Engineer: The target is a RelE/ParE family toxin of a type II toxin-antitoxin system, from unclassified Actinomycetota: MEFTATPEFLEVYTILDDPTAECVDRAIRRVLVQPDSAWARQNRVVGELGSSWLIALRCHGHDLALYWRQVEAESVELLLLLRQ

The starting design is an 88-residue minibinder: MDEEAERLLEEIIEEIRKKVGDPIDRNMVESLLRQAFYALMALGIDIDAEELKEFLEGIKSDPKVSNPAWVSKEARAFFRRKKKASRQ

Here is the predicted structure of the unmutated complex.
């Protein structure tokens, strides 16, 4: 399982401090290990291009939302990272 | 124009993957490095092949290469540095 990321995701991800980025990295890894898990698919978001998934994260007191989707059997896409 | 840089990316990433034993960590490391490169290209930022090679060889030679958190930190720093330079 590998991932790609949108420029929108990376603009937020690259400016995170190290502890927050490590928290997000752990979430990404968890998606790569079990993309079909209830945790990885806790919130379904349906749009014009089909289903994507929202994961609510608490990282060192910060509330984040990680949006992702399955592209192929062995590939996921990280769509967006939002501060709540 | 970026054909040489893209070729170097894939050649050196293949060498890097051989240094990471855990399959999931390997995929994370590869993905992090590829995405830093392609994100810069998507923003229209030219990537000097020699600078890219220096960055990737530095990653490959460091014993922390098998640690996705460290690679994430280095890839994020590389992305920020190139993006900042492009605003000049």
């Amino acid at each position: 399982m590998e991932f790609t990321a949108t420029p929108e995701f990376l603009e937020v991800y690259t400016i995170l401090d190290d502890p927050t980025a490590e928290c997000v990295d752990r979430a990404i890894r968890r998606v790569l290990v079990q993309p079909d898990s209830a945790w990885a698919r806790q919130n379904r978001v349906v749009g014009e291009l089909g289903s994507s998934w929202l994961i609510a994260l608490r990282c060192h007191g910060h509330d984040l939302a990680l949006y992702w989707r399955q592209v192929e059997a062995e590939s996921v896409e990280l769509l967006l990272l939002l501060r709540q | 124009m970026d054909e040489e840089a893209e070729r170097l990316l894939e050649e050196i990433i293949e060498e890097i993957r051989k240094k990471v034993g855990d399959p999931i960590d390997r995929n994370m490391v590869e993905s992090l490095l590829r995405q830093a490169f392609y994100a810069l290209m998507a923003l229209g930022i030219d990537i000097d092949a020699e600078e890219l090679k220096e960055f990737l060889e530095g990653i490959k030679s460091d014993p922390k290469v098998s640690n996705p958190a460290w690679v994430s930190k280095e890839a994020r720093a590389f992305f920020r540095r190139k993006k900042k330079a492009s605003r000049q």

What does the site look like?

Analyst: All structures and outcomes here are computed, with no experiment behind them. The binder's helix 2 lies along the target's N-terminal strand around Phe3 and reaches target Arg29 and Val33. Its helix 4 covers target Glu11, Tyr13, Thr14, Asp18 and Asp25.

Engineer: Might the S72H/R76K mutant be expected to bind more poorly than the start?

Analyst: Yes, poorer binding is expected. In helix 4, Ser72 hydrogen-bonds to target Tyr13 and Asp25. Binder Arg76 rests against target Tyr13, Thr14 and Ala21, bonds to the Leu16 backbone and forms a salt bridge with Asp18. The mutant docks differently, with His72 on target Glu11 and Thr14, and Lys76 paired with Glu11. Neither edit can be blamed alone.

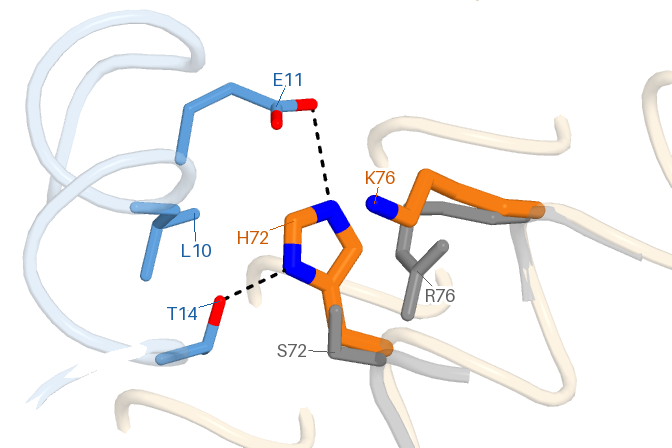
S72H/R76K, with the old binder laid onto the new pose, old side chains in gray, new ones in orange, and target Leu10, Glu11 and Thr14 in blue. Here and below, any dashes link polar atoms that lie close in one sampled model; only those that persist from model to model count as bonds in the text.

Engineer: Could you say whether the binder attaches better after F79Y?

Analyst: No, it should attach about as before. Either ring at this helix 4 position lies against target Thr14, so the hydroxyl seems to add little. Binder Arg76 loses touch with target Ala21, and the start remains the running best.

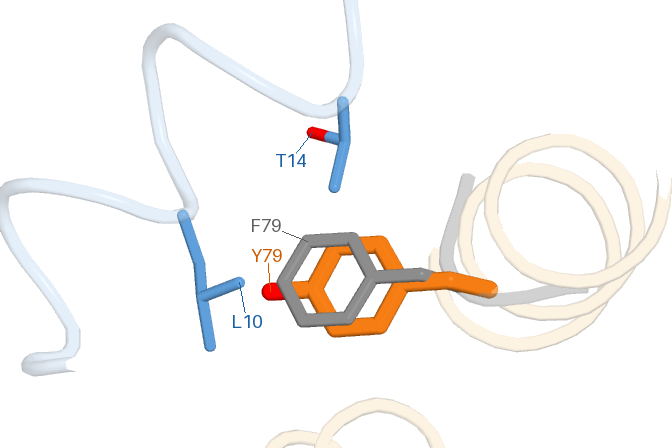
F79Y beside target Leu10 and Thr14.

Engineer: Does the binder bind better with L32T/K83E?

Analyst: No, the prediction is far worse. Binder Leu32, in helix 2, nestles against target Phe3 and Tyr13, whereas the smaller, polar threonine only grazes Phe3. In helix 4, Lys83 forms a salt bridge with target Glu11, while the like-charged glutamate finds no lasting partner. Either loss could matter.

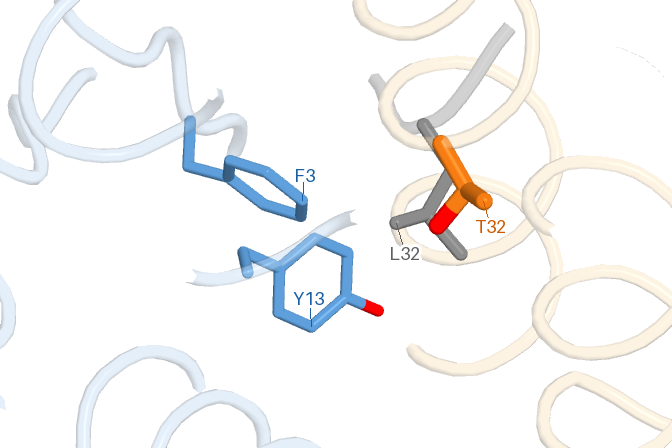
L32T beside target Phe3 and Tyr13.

Engineer: Might S31E/R76K bind more poorly?

Analyst: Yes, far poorer binding is expected. Ser31 in helix 2 hydrogen-bonds to the backbone of target Phe3; a charged glutamate cannot donate such a bond and lies against target Thr4 instead. Binder Lys76 keeps none of the arginine's contacts. The pose shifts, and binder Met28 leaves target Ile28 and Arg29 for Phe3.

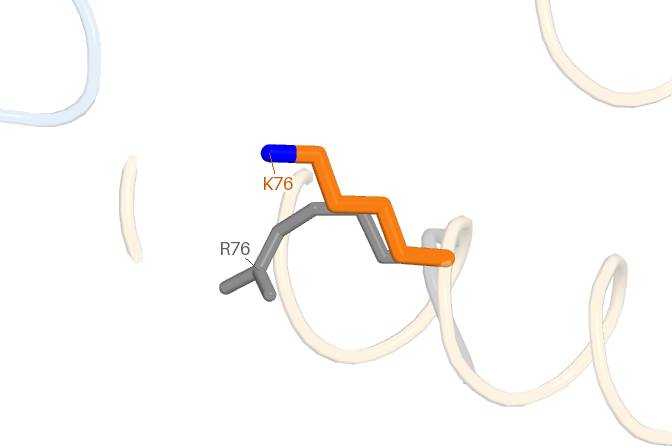
R76K, with the old binder laid onto the new pose.

Engineer: After S72F, does the binder attach better than before?

Analyst: No, it should attach far less well. Phenylalanine leans on target Asp25 but cannot make serine's hydrogen bonds to that residue and Tyr13. Binder Arg76 also trades its bond to the target's Leu16 backbone for a salt bridge with Asp25. This polar spot probably suits a small hydroxyl side chain.

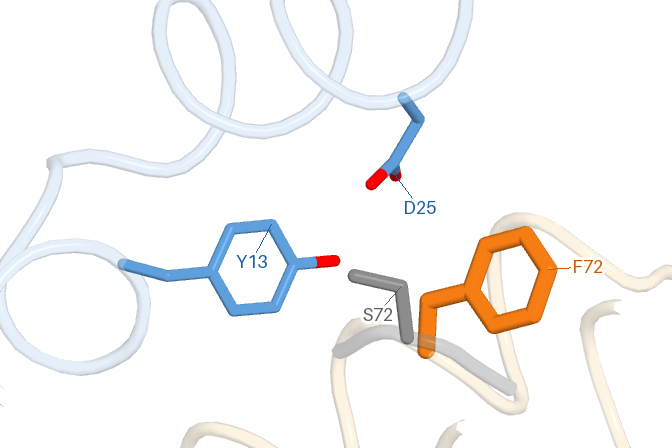
S72F beside target Tyr13 and Asp25.

Engineer: Is binding better with K83L?

Analyst: No, it is predicted to be worse. Uncharged leucine gives up the salt bridge to target Glu11 and makes no stable contact in return. As a lone edit, it suggests that this charge pair contributes.

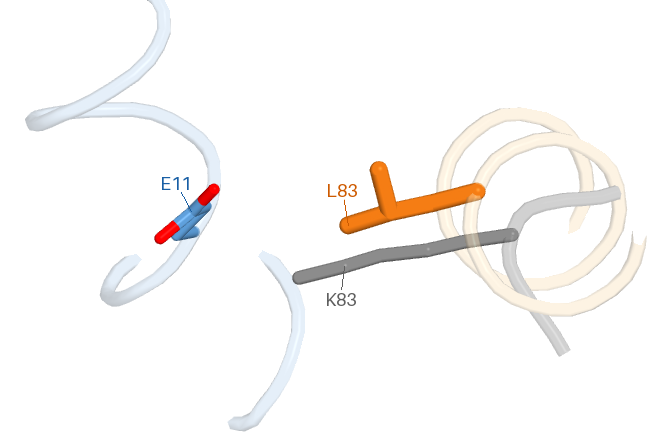
K83L beside target Glu11.

Engineer: Might the A36V mutant bind more poorly?

Analyst: No; it should bind better, and it becomes the running best. Neither residue at this helix 2 position touches the target consistently, so the contacts don't explain the gain. Valine's extra bulk may improve local packing.

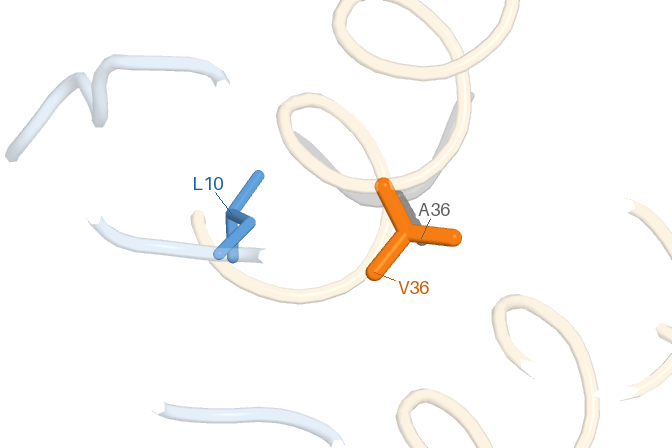
A36V with target Leu10.

Engineer: With A36V carried forward, could you say whether A42S/K83R attaches better?

Analyst: No, it should attach about as before, so neither edit is kept. Alanine and serine alike only brush target Pro7 from helix 2. Binder Arg83 preserves the salt bridge to target Glu11, suggesting that either positive side chain serves.

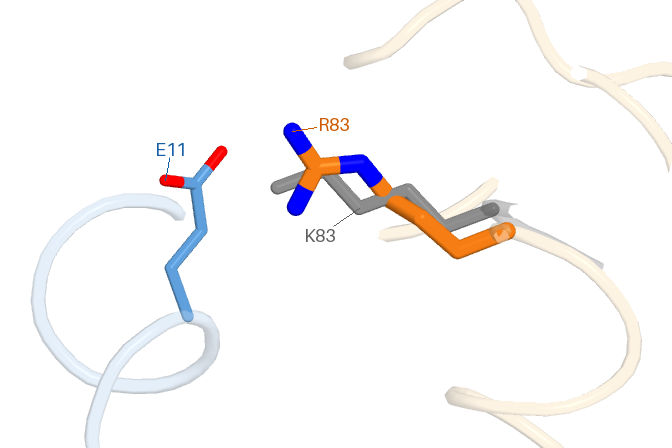
K83R beside target Glu11.

Engineer: Does the binder bind better with L33A?

Analyst: No, far worse binding is predicted. Neither residue has a lasting target contact, so the cause is probably indirect: leucine may brace helix 2 within the binder's fold. In the mutant, binder Glu30 also comes close to target Glu2, putting two negative charges together.

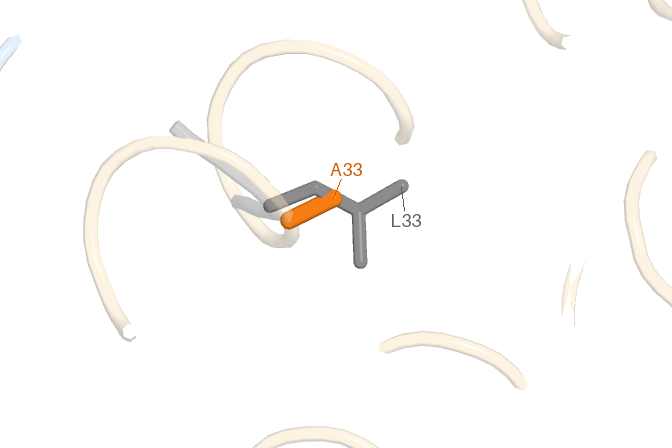
L33A in the binder.

Engineer: Would you expect poorer binding from R76L?

Analyst: Yes, far poorer binding is expected. Leucine retains only the contact with target Thr14, lacking the reach and charge to pair with Asp18. Elsewhere, binder Gln35 and Arg80 lose their hydrogen bonds to the target backbone at Ala5 and Thr14, respectively. Arginine here appears to steady the wider interface.

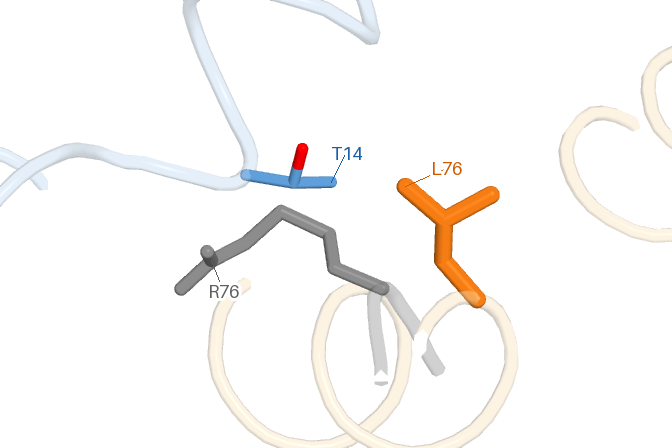
R76L near target Thr14, with the old binder laid onto the new pose.

Engineer: Does the binder attach better after F79D/K83E?

Analyst: No, it should attach far less well. Aspartate hardly reaches target Thr14, which the ring covers, and the salt bridge to target Glu11 disappears. Binder Ser31 also loses its bond to the target strand. Two new acids near Glu11 are plausibly repelled, though their effects can't be separated.

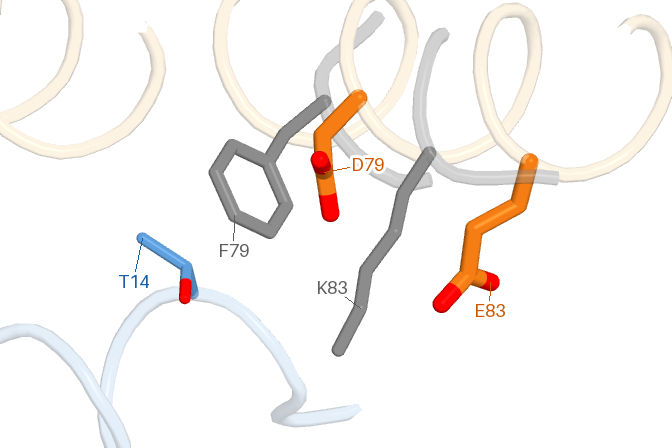
F79D/K83E near target Thr14, with the old binder laid onto the new pose.

Engineer: Is binding better with R76Y/R80M?

Analyst: No, it is modelled as far worse. Tyrosine keeps only target Thr14 from the arginine's network. Arg80, a turn along helix 4, touches that threonine and bonds to its backbone; methionine does neither. The pose shifts, bringing binder Val36 against target Leu10 but parting binder Ile24 from target Val33. The new contacts apparently don't compensate.

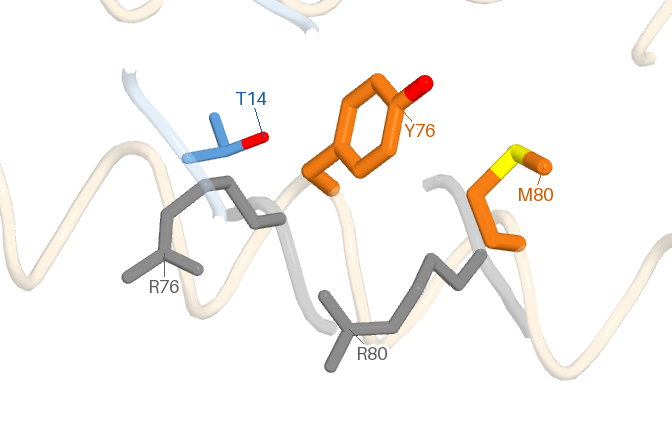
R76Y/R80M near target Thr14, with the old binder laid onto the new pose.

Engineer: Might Q35S/A69Y be expected to bind more poorly?

Analyst: No; it should bind better, and both edits join A36V in the running best. In helix 2, serine keeps glutamine's hydrogen bond to the target's Ala5 backbone while giving up contact with Phe3 and Thr4. In helix 4, Ala69 scarcely reaches target Glu22 and Asp25, whereas tyrosine lies across both and Arg26.

Binder Ala39 and Leu43 also settle against target Pro7, and binder Phe79 against target Leu10, although binder Arg76 loses its bond to target Leu16. The ring may cover unused surface while the shorter serine lets helix 2 sit closer, but neither edit is tested alone.

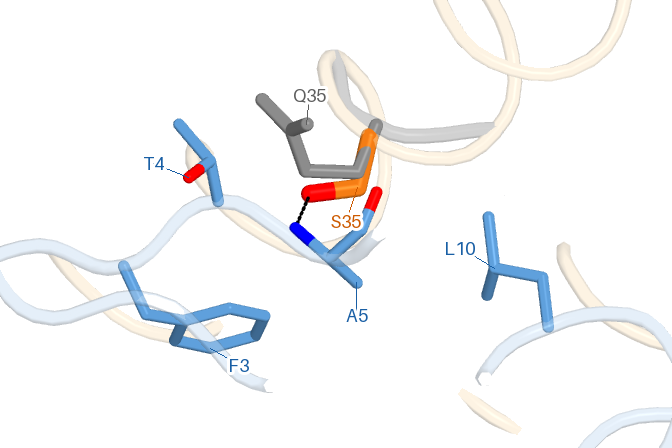
Q35S beside target Phe3, Thr4, Ala5 and Leu10.

Engineer: On this running best, could you say whether F79Y attaches better?

Analyst: No, it should attach about as before, and the edit isn't kept. Tyrosine holds on to target Leu10 and Thr14 but loses Glu11, while binder Met28 gains contact with target Leu32. Again, the ring seems to be the useful part.

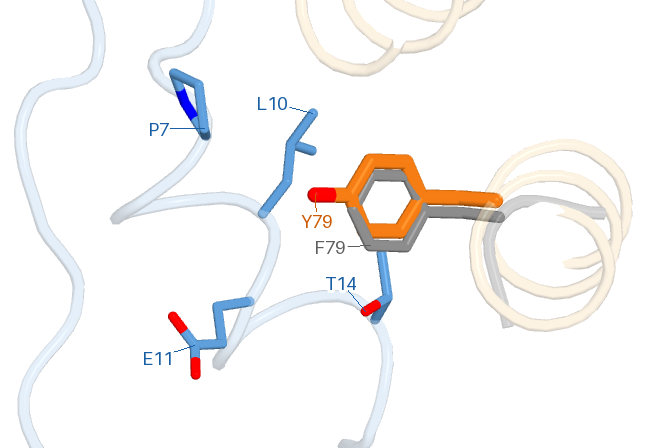
F79Y with target Pro7, Leu10, Glu11 and Thr14.

Engineer: Does the binder bind better with R81E?

Analyst: No, the prediction is about the same, so the running best stands. Neither side chain engages the target from this helix 4 position, which probably explains why even a charge reversal is tolerated.

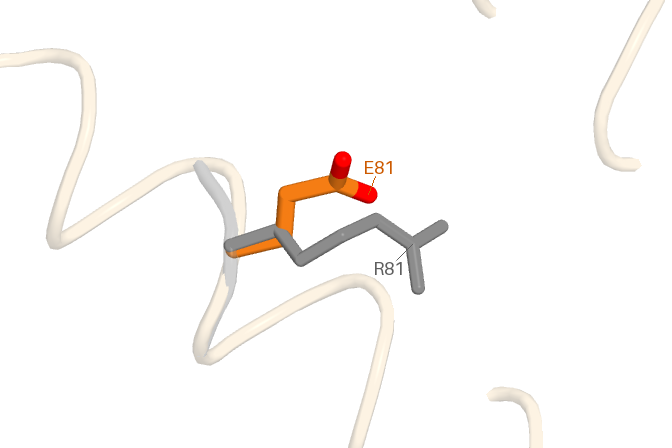
R81E in the binder.

Engineer: Might the I24F mutant bind more poorly?

Analyst: Yes, far poorer binding is expected. Ile24, early in helix 2, fits against target Arg29 and Val33. With phenylalanine the binder cannot be placed reliably, so there are no new contacts to interpret. The ring may simply be too bulky there.

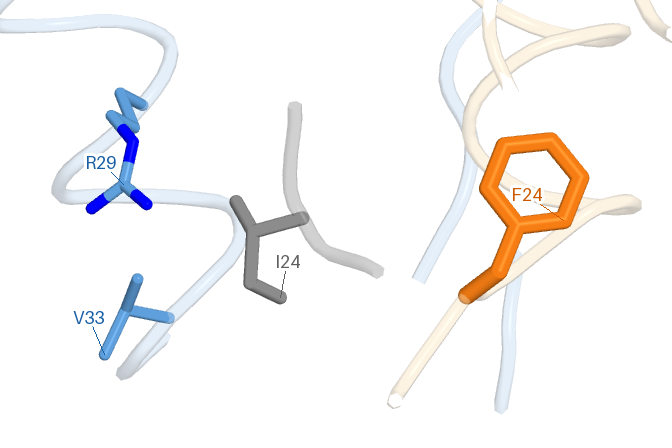
I24F with target Arg29 and Val33, the mutant laid onto the earlier design's pose.

Engineer: After F79R/R80Q, does the binder attach better?

Analyst: No, it should attach less well. Binder Arg79 still touches target Leu10 and Thr14, adding a salt bridge to Glu11 and a hydrogen bond to Thr14. Binder Gln80 also bonds to target Thr14, but loses arginine's hold on its backbone and on Ile15. Binder Ala39 and Leu43 come away from target Pro7. The added polar contacts apparently don't repay these losses.

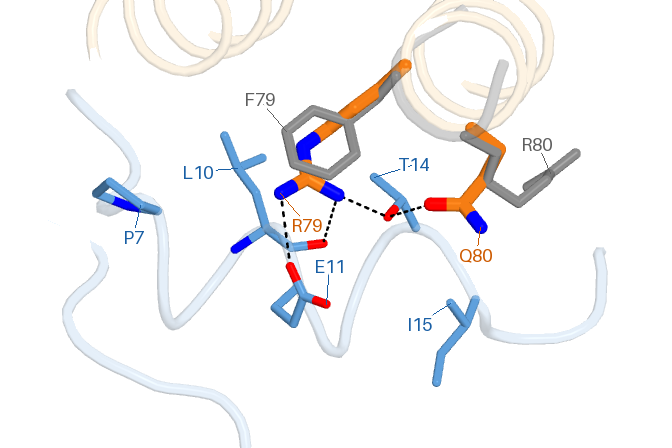
F79R/R80Q with target Pro7, Leu10, Glu11, Thr14 and Ile15.

Engineer: Which design is best overall?

Analyst: The one carrying Q35S/A36V/A69Y, which has a confidently modelled interface and is predicted to bind far better than the start: MDEEAERLLEEIIEEIRKKVGDPIDRNMVESLLRSVFYALMALGIDIDAEELKEFLEGIKSDPKVSNPYWVSKEARAFFRRKKKASRQ

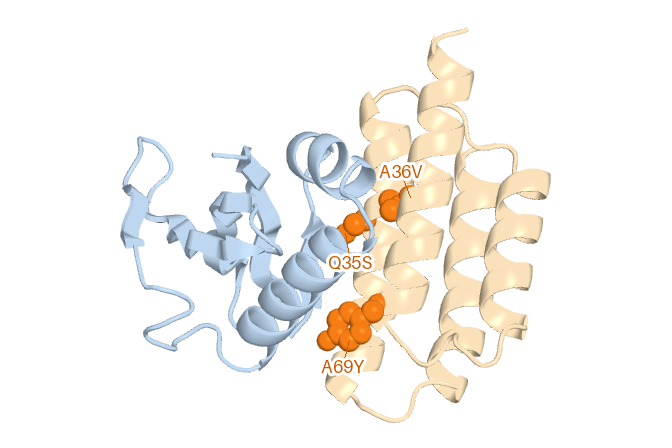
The final complex, with the target pale blue, the binder pale orange and the Q35S/A36V/A69Y side chains as orange spheres.

Engineer: What does this target want from a binder?

Analyst: On helix 4, the predictions favor Arg76 reaching across target Tyr13 and Thr14 to Asp18, a small hydrogen-bonding Ser72, and lysine or arginine at 83 facing target Glu11. They also favor an aromatic ring at binder position 79 together with Arg80, both over target Thr14.

On helix 2, they favor aliphatic Ile24 and, judging from paired edits, Ser31 bonding to the target strand and Leu32 against the target's aromatic rings. Binder Ser35 and Tyr69 help as a pair, and Leu33 and Val36 are preferred despite lacking firm target contacts. Binder Asp22 and Asp25 pair with target Arg29, though no mutant tests them.

The predictions argue against bulky rings at binder positions 24 and 72, replacing Arg76, trimming Leu33, and placing acids opposite target Glu11.